Designing an antibody Fv against a Bradyrhizobium DUF6894 protein

The target is the DUF6894 domain-containing protein from Bradyrhizobium erythrophlei: MQKFFFDMKDGVPLRDSVGLEFKTNADAIAHCKVLAQHFRDESLRDDQDLEISVVNALGREIHRQFVHRE

The starting Fv, with its heavy chain (HC) and light chain (LC) each numbered sequentially, is: VH: EVQLVESGAEVKKPGASVKVSCKASGYDGFYFFLHWVRQAPGQRLEWMGWIFFLLGIAKYSQKFQDRVTITRDTSASTAYMELSSLRSEDTAIYYCARRRPSSSDSDETPSHSTLYYWGQGTLVTVSS VL: QSALTQPASVSGSPGQSITISCTGTSSDVGGYDSVSWFQQHPGKAPKLMLYDVSKRPSGVSSRFSGSKSGNTASLTISGLQAEDEADYYCSSHPKSMTKVFGGGTKLTVL

Predicted complex (target, then binder):
């Protein structure tokens, strides 16, 4: 199991200090897509700059995804 | 059914801190945002911030960001709002609130940001 | 965050229609169709009456309607009833997943 962090970015980063454990990078990236849906549900469709960044335990961003840009 | 149950009323002196809890039940999973909103007597509702329960990511209003901390404990299904350096103008009812869960039916659901479920409110009184 | 502007009070007689205004800016009310309206009776938590300017949640009477023009949203209550006497708040949900509330309007039913 590896720890991944899911930072939200909205001009200013909101850091995930807790993280979640996944077996692979692919599992963490799949989870980011689930998170994006929940963030879409909580935000305005017009918020085109909202994004989630998946960061590994070494601080490296392995994936970035816009919440409202499909 | 979603329920939000808050901790009891508090009396505090200026300069102290208060920590209000909000226990969420009736929903399976932690994929939701919980908002904190306060209301001083005879005053408007003020948004203080939110926490995304699963990850503990929080965002604060600019007015409160230097004094408010929002946290949660997933094992207790409970969020906390702590306000420090209390002043008499912090006397208010403090609410937790959240949106309705998304429906698979696209009809008649509240908007993404709409606060549909509310706790009963926690009165915090700050007096000398 | 700026507060949204509402009249301090409005009044009407049973059966009449009344309108409560909520004025913001192009950065909130004018820029997004995210205006909500809440009813609050004394000692109670707010109750959602309208969302997305004009949509009603299930269980809210069709006597409650909403509209927006420019930077001003409006809540209209038709067929006014004694139980409608309450405080009414508008809110807007601008970008960044934040919220802005109006100052509230006390509705009196005479």
């Amino acid at each position: 199991m590896q720890k991944f962090f899911f930072d939200m970015k909205d001009g200013v980063p909101l850091r995930d200090s807790v993280g979640l454990e996944f077996k692979t990078n692919a599992d963490a990236i799949a989870h980011c897509k689930v998170l994006a849906q929940h963030f879409r549900d909580e935000s305005l469709r017009d918020d085109q700059d909202l994004e989630i960044s998946v960061v590994n335990a070494l601080g490296r961003e392995i994936h970035r995804q816009f919440v409202h840009r499909e | 059914e979603v329920q939000l149950v808050e901790s009891g009323a508090e009396v505090k002196k200026p300069g102290a801190s208060v920590k209000v809890s909000c226990k969420a039940s009736g929903y399976d999973g932690f994929y939701f945002f919980l908002h904190w909103v306060r209301q001083a007597p005879g005053q408007r509702l003020e948004w203080m911030g939110w926490i995304f329960f699963l990850l503990g990511i929080a965002k604060y209003s600019q007015k409160f960001q230097d004094r408010v901390t929002i946290t949660r404990d997933t094992s207790a299904s409970t969020a906390y709002m702590e306000l420090s350096s209390l002043r008499s103008e912090d006397t208010a009812i403090y609410y937790c609130a959240r949106r309705r869960p998304s429906s698979s039916d696209s009809d008649e659901t509240p908007s993404h940001s709409t606060l549909y479920y509310w706790g009963q409110g926690t009165l915090v009184t700050v007096s000398s | 965050q700026s507060a949204l502007t509402q009249p301090a009070s409005v009044s009407g007689s049973p059966g009449q229609s009344i309108t409560i205004s909520c004025t913001g800016t192009s950065s909130d009310v004018g820029g997004y169709d995210s205006v909500s309206w809440f009813q609050q009776h004394p000692g109670k938590a707010p109750k959602l009456m309208l969302y997305d300017v004009s949509k009603r949640p299930s269980g809210v009477s069709s006597r409650f309607s909403g509209s927006k023009s420019g930077n001003t949203a409006s809540l209209t209550i038709s067929g006014l009833q004694a139980e409608d006497e309450a405080d009414y708040y508008c809110s807007s949900h601008p970008k960044s997943m934040t919220k802005v509330f109006g100052g509230g309007t006390k509705l009196t039913v005479l």

All structures and changes in binding described here are computational predictions, unconfirmed by measurement.

The first design combines HC L55W, HC H112Y and LC M97F, and is a poorer predicted binder than the start. LC M97 originally nestles among target M8, F39, E42, S43 and L50, while HC H112 hydrogen bonds to the backbone of target R40. Neither new ring at these positions keeps a steady contact. The tryptophan reaches a broad patch including target F6, M8, L35 and F39, but the antibody shifts, and HC H35 loses its hydrogen bond to target E42. The larger side chains may not fit the original arrangement.

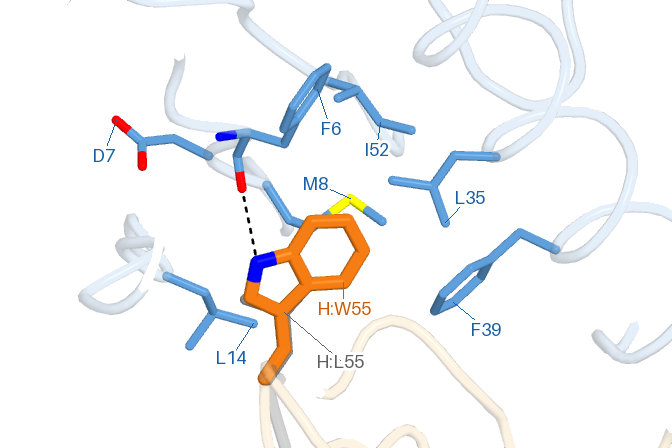
HC L55W near target F6, M8, L35 and F39, with the old binder laid onto the new pose, the old side chain gray, the new one orange and target residues blue. These views use one predicted model apiece and draw its polar contacts as dashes; the discussion ignores those that don't recur across predictions.

Made on the starting sequence, HC S102R with LC Y32N is predicted to be beneficial. In CDR-H3, the serine's hydrogen bond to target D41 becomes a salt bridge, and the longer arginine also lies against target Q37. LC N32 keeps the tyrosine's contact with target L44 but lets go of D46. The new charge pair is a plausible source of the gain, though the replacements are not tested separately. This becomes the running best.

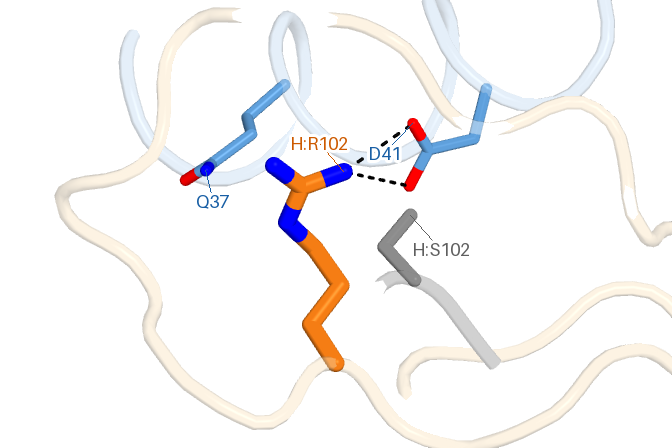
HC S102R with target Q37 and D41.

With HC F33Y and HC L54V, predicted binding is greatly reduced. In the running best, HC F33 rests against target F39 and E42, and HC L54 against target L20. The model cannot place the new design reliably, so contacts cannot tell us whether the added hydroxyl or the shorter side chain matters more.

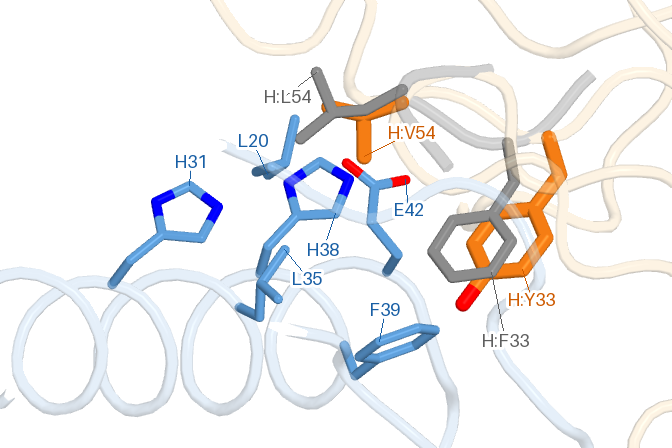
HC F33Y and HC L54V with target L20, H38, F39 and E42.

Pairing HC F33Y with HC L54Q is predicted to be very harmful too. The tyrosine retains target F39 but loses E42, and the polar glutamine only grazes target L20. The antibody moves, breaking the hydrogen bonds from HC Y31 to target H38 and from HC H35 to target E42. The original nonpolar side chains probably seat these loops better.

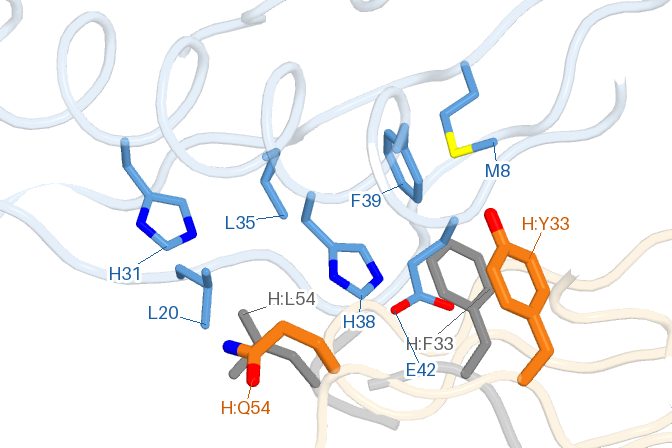
HC F33Y and HC L54Q with target L20, L35, F39 and E42.

A design carrying HC L54G, HC K59Y and LC M97Y is far less likely to bind, by the model. Glycine has no side chain to offer target L20, and a rigid tyrosine may fit poorly where the flexible LC M97 sat. HC K59 only brushes target L14 beforehand. No dependable structure emerges, so these explanations are tentative.

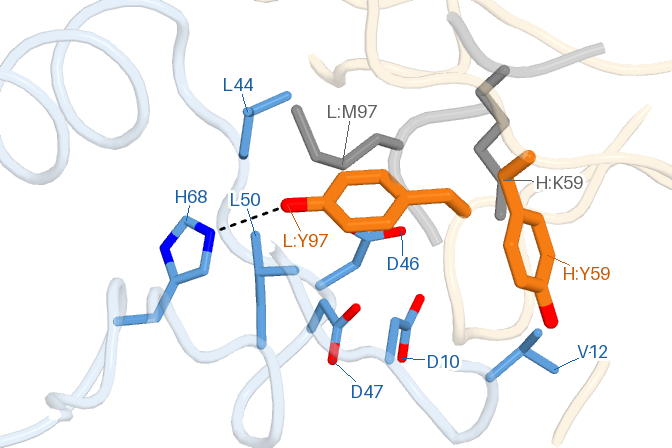
LC M97Y and HC K59Y with target D10, L44, D47 and L50.

HC R102K together with LC S27G is predicted to be neutral. Lysine preserves the salt bridge to target D41 without arginine's packing against Q37, which suggests that the positive charge is what counts here. LC position 27 has no lasting target contact in either form. The running best keeps its arginine and serine.

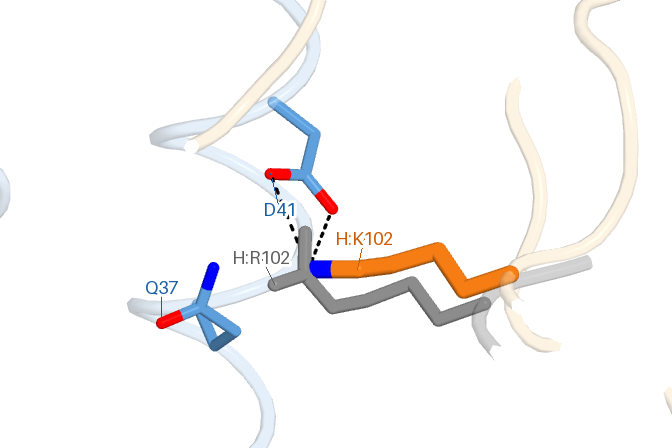
HC R102K with target Q37 and D41.

Predicted binding is reduced by the combination of HC Y31N, HC A58S and HC D107K. HC Y31 lies along a target helix, touching H31, V34, L35 and H38. Asparagine holds on to target H38 alone, with the backbone hydrogen bond intact, and HC W50 also loses target M8. HC position 58 stays marginal to the interface, and HC position 107 makes no steady contact. Lost packing may contribute, but its effect cannot be separated from the charge reversal in CDR-H3.

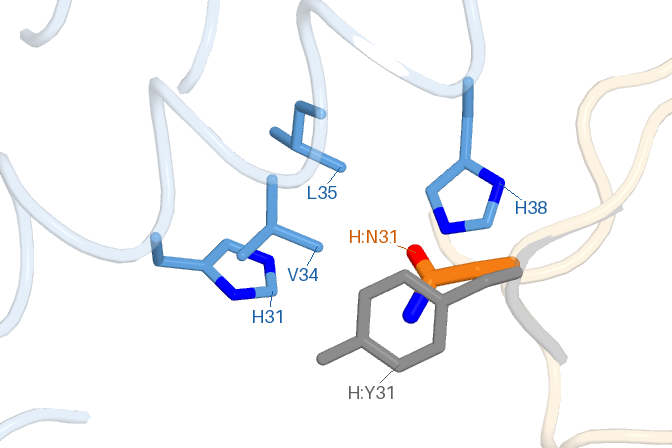
HC Y31N with target H31, V34, L35 and H38.

HC H112P, LC S96K and LC M97H give a much poorer predicted binder. The hydrogen bonds from HC H112 to the backbone of target R40 and S43 disappear, consistent with proline having no donor. The bond from LC S96 to target D10 also goes, and LC H97 merely skims target L44 in place of methionine's extensive packing. The antibody shifts, probably because several anchors are removed at once.

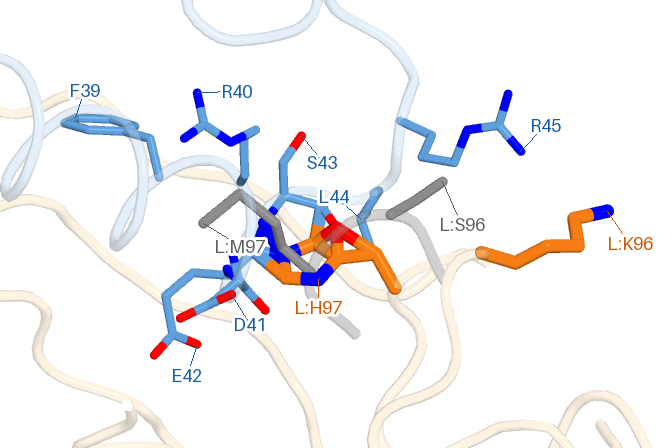
LC M97H and LC S96K with target F39 through R45, the old binder laid onto the new pose.

The set of HC L55F, HC I57A and HC R102S is predicted to be strongly deleterious. Beforehand, HC L55 and HC I57 together cover target L14, D16 and L20. Alanine offers less surface, phenylalanine needs more room, and serine cannot form the salt bridge to target D41. Any of these could matter, but the modelled complex is too uncertain to say which.

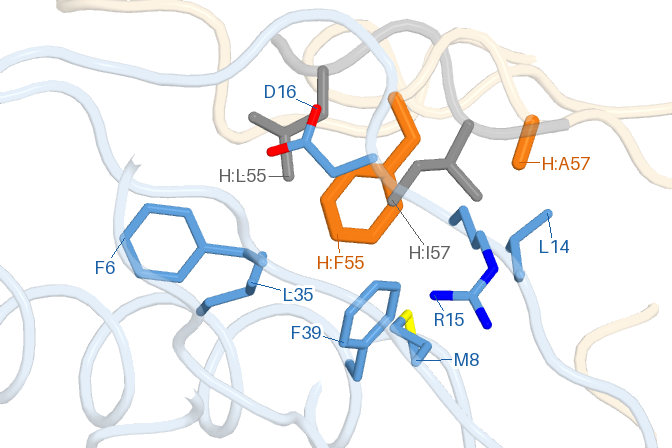
HC L55F and HC I57A with target F6, M8, L14 and D16.

HC F33N, HC A58P and HC S106F leave predicted binding sharply reduced. Asparagine removes the ring that meets target F39 and E42, and proline may distort CDR-H2. HC S106 has no stable contact to lose. Again there is no trustworthy placement to check these ideas against, and the second design remains the running best.

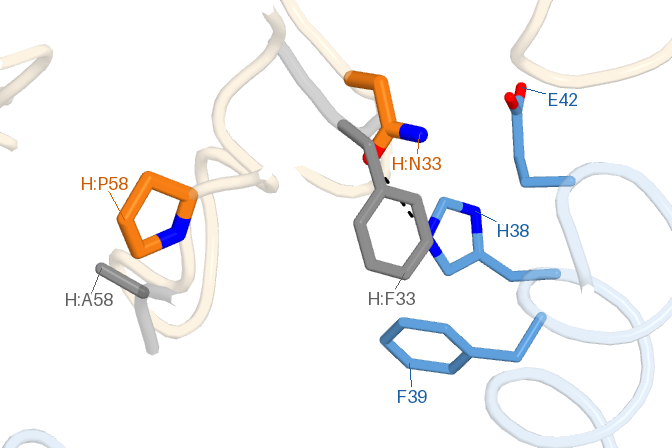
HC F33N and HC A58P with target H38, F39 and E42.

With HC Y31E, HC S113G, LC P94I and LC S96G, the antibody is more likely to bind, by the model. HC G113 and its neighbor HC H112 both gain backbone-to-backbone hydrogen bonds with target D41. LC G96 trades serine's bond to target D10 for a backbone bond to D47, while LC position 94 still only brushes target L44. Glycine's flexibility may let both loops settle against the target. HC E31, like the earlier asparagine, keeps only target H38, so tyrosine's wider packing is dispensable in this setting. All four replacements enter the running best.

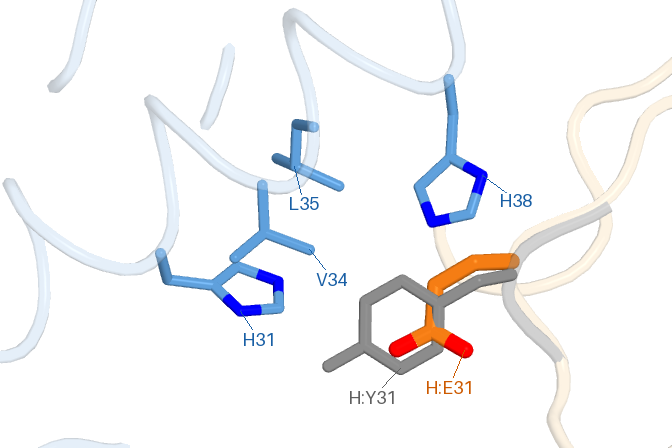
HC Y31E with target H31, V34, L35 and H38.

Adding HC G56A, HC T109E and HC H112R is predicted to be helpful. Arginine retains histidine's bonds to the backbone of target D41 and S43, adds one to the backbone of R40, and packs against S43 as well as L44. Its reach and multiple donors seem to suit this site despite the nearby positive charge of target R45. HC A56 lightly touches target S17 and V18, and HC E109 makes no steady contact. The three carry forward together as the running best.

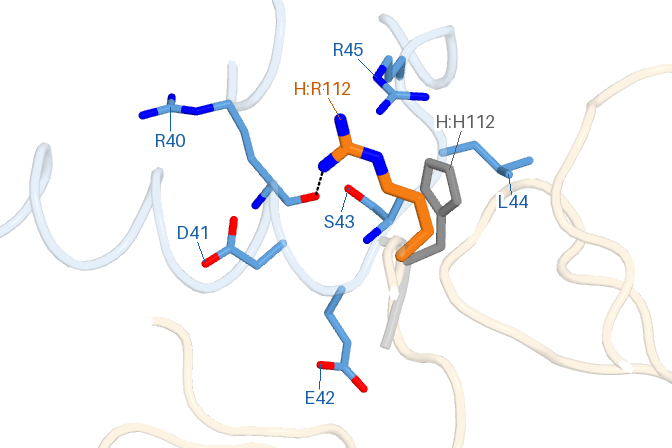
HC H112R with target R40, D41, S43, L44 and R45.

HC I57D with HC S111G makes a far poorer predicted binder. Isoleucine's packing on target L14 and D16 gives way to a negative charge beside D16, which probably repels it. HC position 111 hardly meets the target either way, but the adjacent HC R112 loses its backbone bond to target D41. A new salt bridge from HC R99 to target D41 apparently does not compensate.

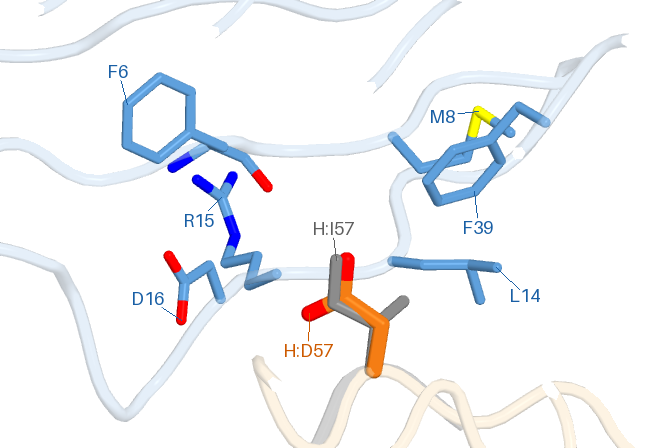
HC I57D with target M8, L14, R15 and D16.

The pair HC R99Y and HC R112T is predicted to be deleterious. Tyrosine makes only glancing contact with target D41, where HC R99 had packed. Threonine touches target E42 and S43 but makes none of HC R112's hydrogen bonds, perhaps in part because it is too short. HC E31 also loses its backbone bond to target H38.

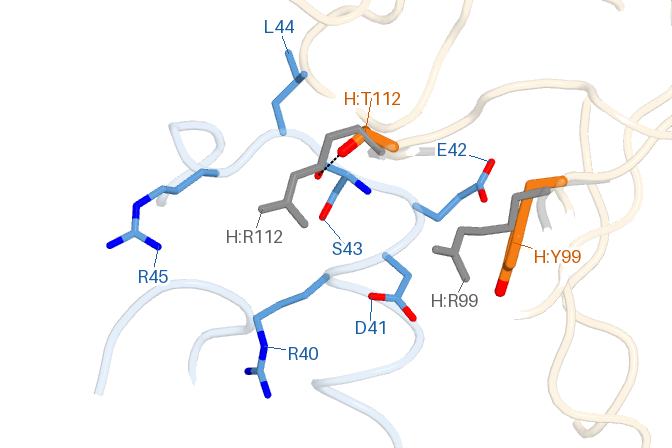
HC R112T and HC R99Y with target R40 through R45.

Combining HC F33Y, HC L55I, HC R99I and LC H93L leaves the antibody much less likely to bind, by the model. HC I55 loses target F6, HC I99 loses target D41, and the backbone bonds of HC E31 to target H38 and HC R112 to target D41 break. Yet HC Y33 gains a hydrogen bond to the backbone of target H38, and LC L93 extends its packing to target E42 and S43. These mixed changes do not readily explain so large a drop, and the design is set aside.

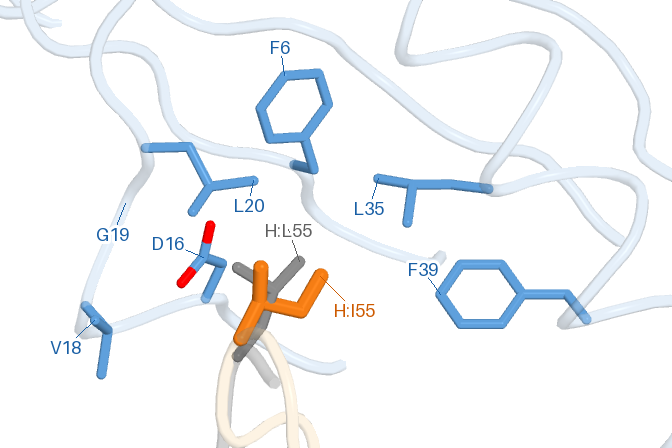
HC L55I with target F6, D16 and L20.

The overall best is the twelfth design, a far better predicted binder than the start. It carries HC Y31E, G56A, S102R, T109E, H112R and S113G, with LC Y32N, P94I and S96G: VH: EVQLVESGAEVKKPGASVKVSCKASGYDGFEFFLHWVRQAPGQRLEWMGWIFFLLAIAKYSQKFQDRVTITRDTSASTAYMELSSLRSEDTAIYYCARRRPRSSDSDEEPSRGTLYYWGQGTLVTVSS VL: QSALTQPASVSGSPGQSITISCTGTSSDVGGNDSVSWFQQHPGKAPKLMLYDVSKRPSGVSSRFSGSKSGNTASLTISGLQAEDEADYYCSSHIKGMTKVFGGGTKLTVL

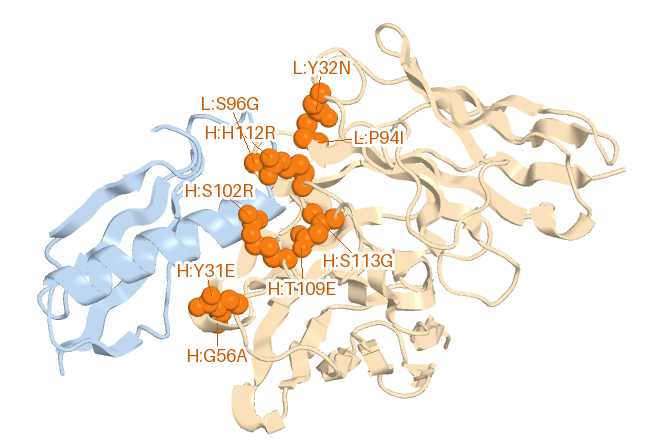
The final complex, with the target pale blue, the binder pale orange and side chains that differ from the start as orange spheres.

Against this target, the predictions favor a closely fitted nonpolar center. HC F33, W50 and F52 set aromatic rings against target M8, L14, L35 and F39. Aliphatic HC L54, L55 and I57 cover target F6, L14, D16 and L20, and flexible LC M97 fits among target M8, F39 and L50.

Around that center, they favor a positive side chain at HC 102 for target D41, a long hydrogen bond donor at HC 112 for the backbone of target R40 and S43, and glycines at HC 113 and LC 96 that bond through their backbones to target D41 and D47. The best design also pairs HC E31, H35 and K59 with target H38, E42 and D10, respectively.

The predictions argue against an acid at HC 57, a ring at LC 97, and replacing HC F33, L54, L55 or R99. Because every design changes several residues, each preference is an inference from combinations.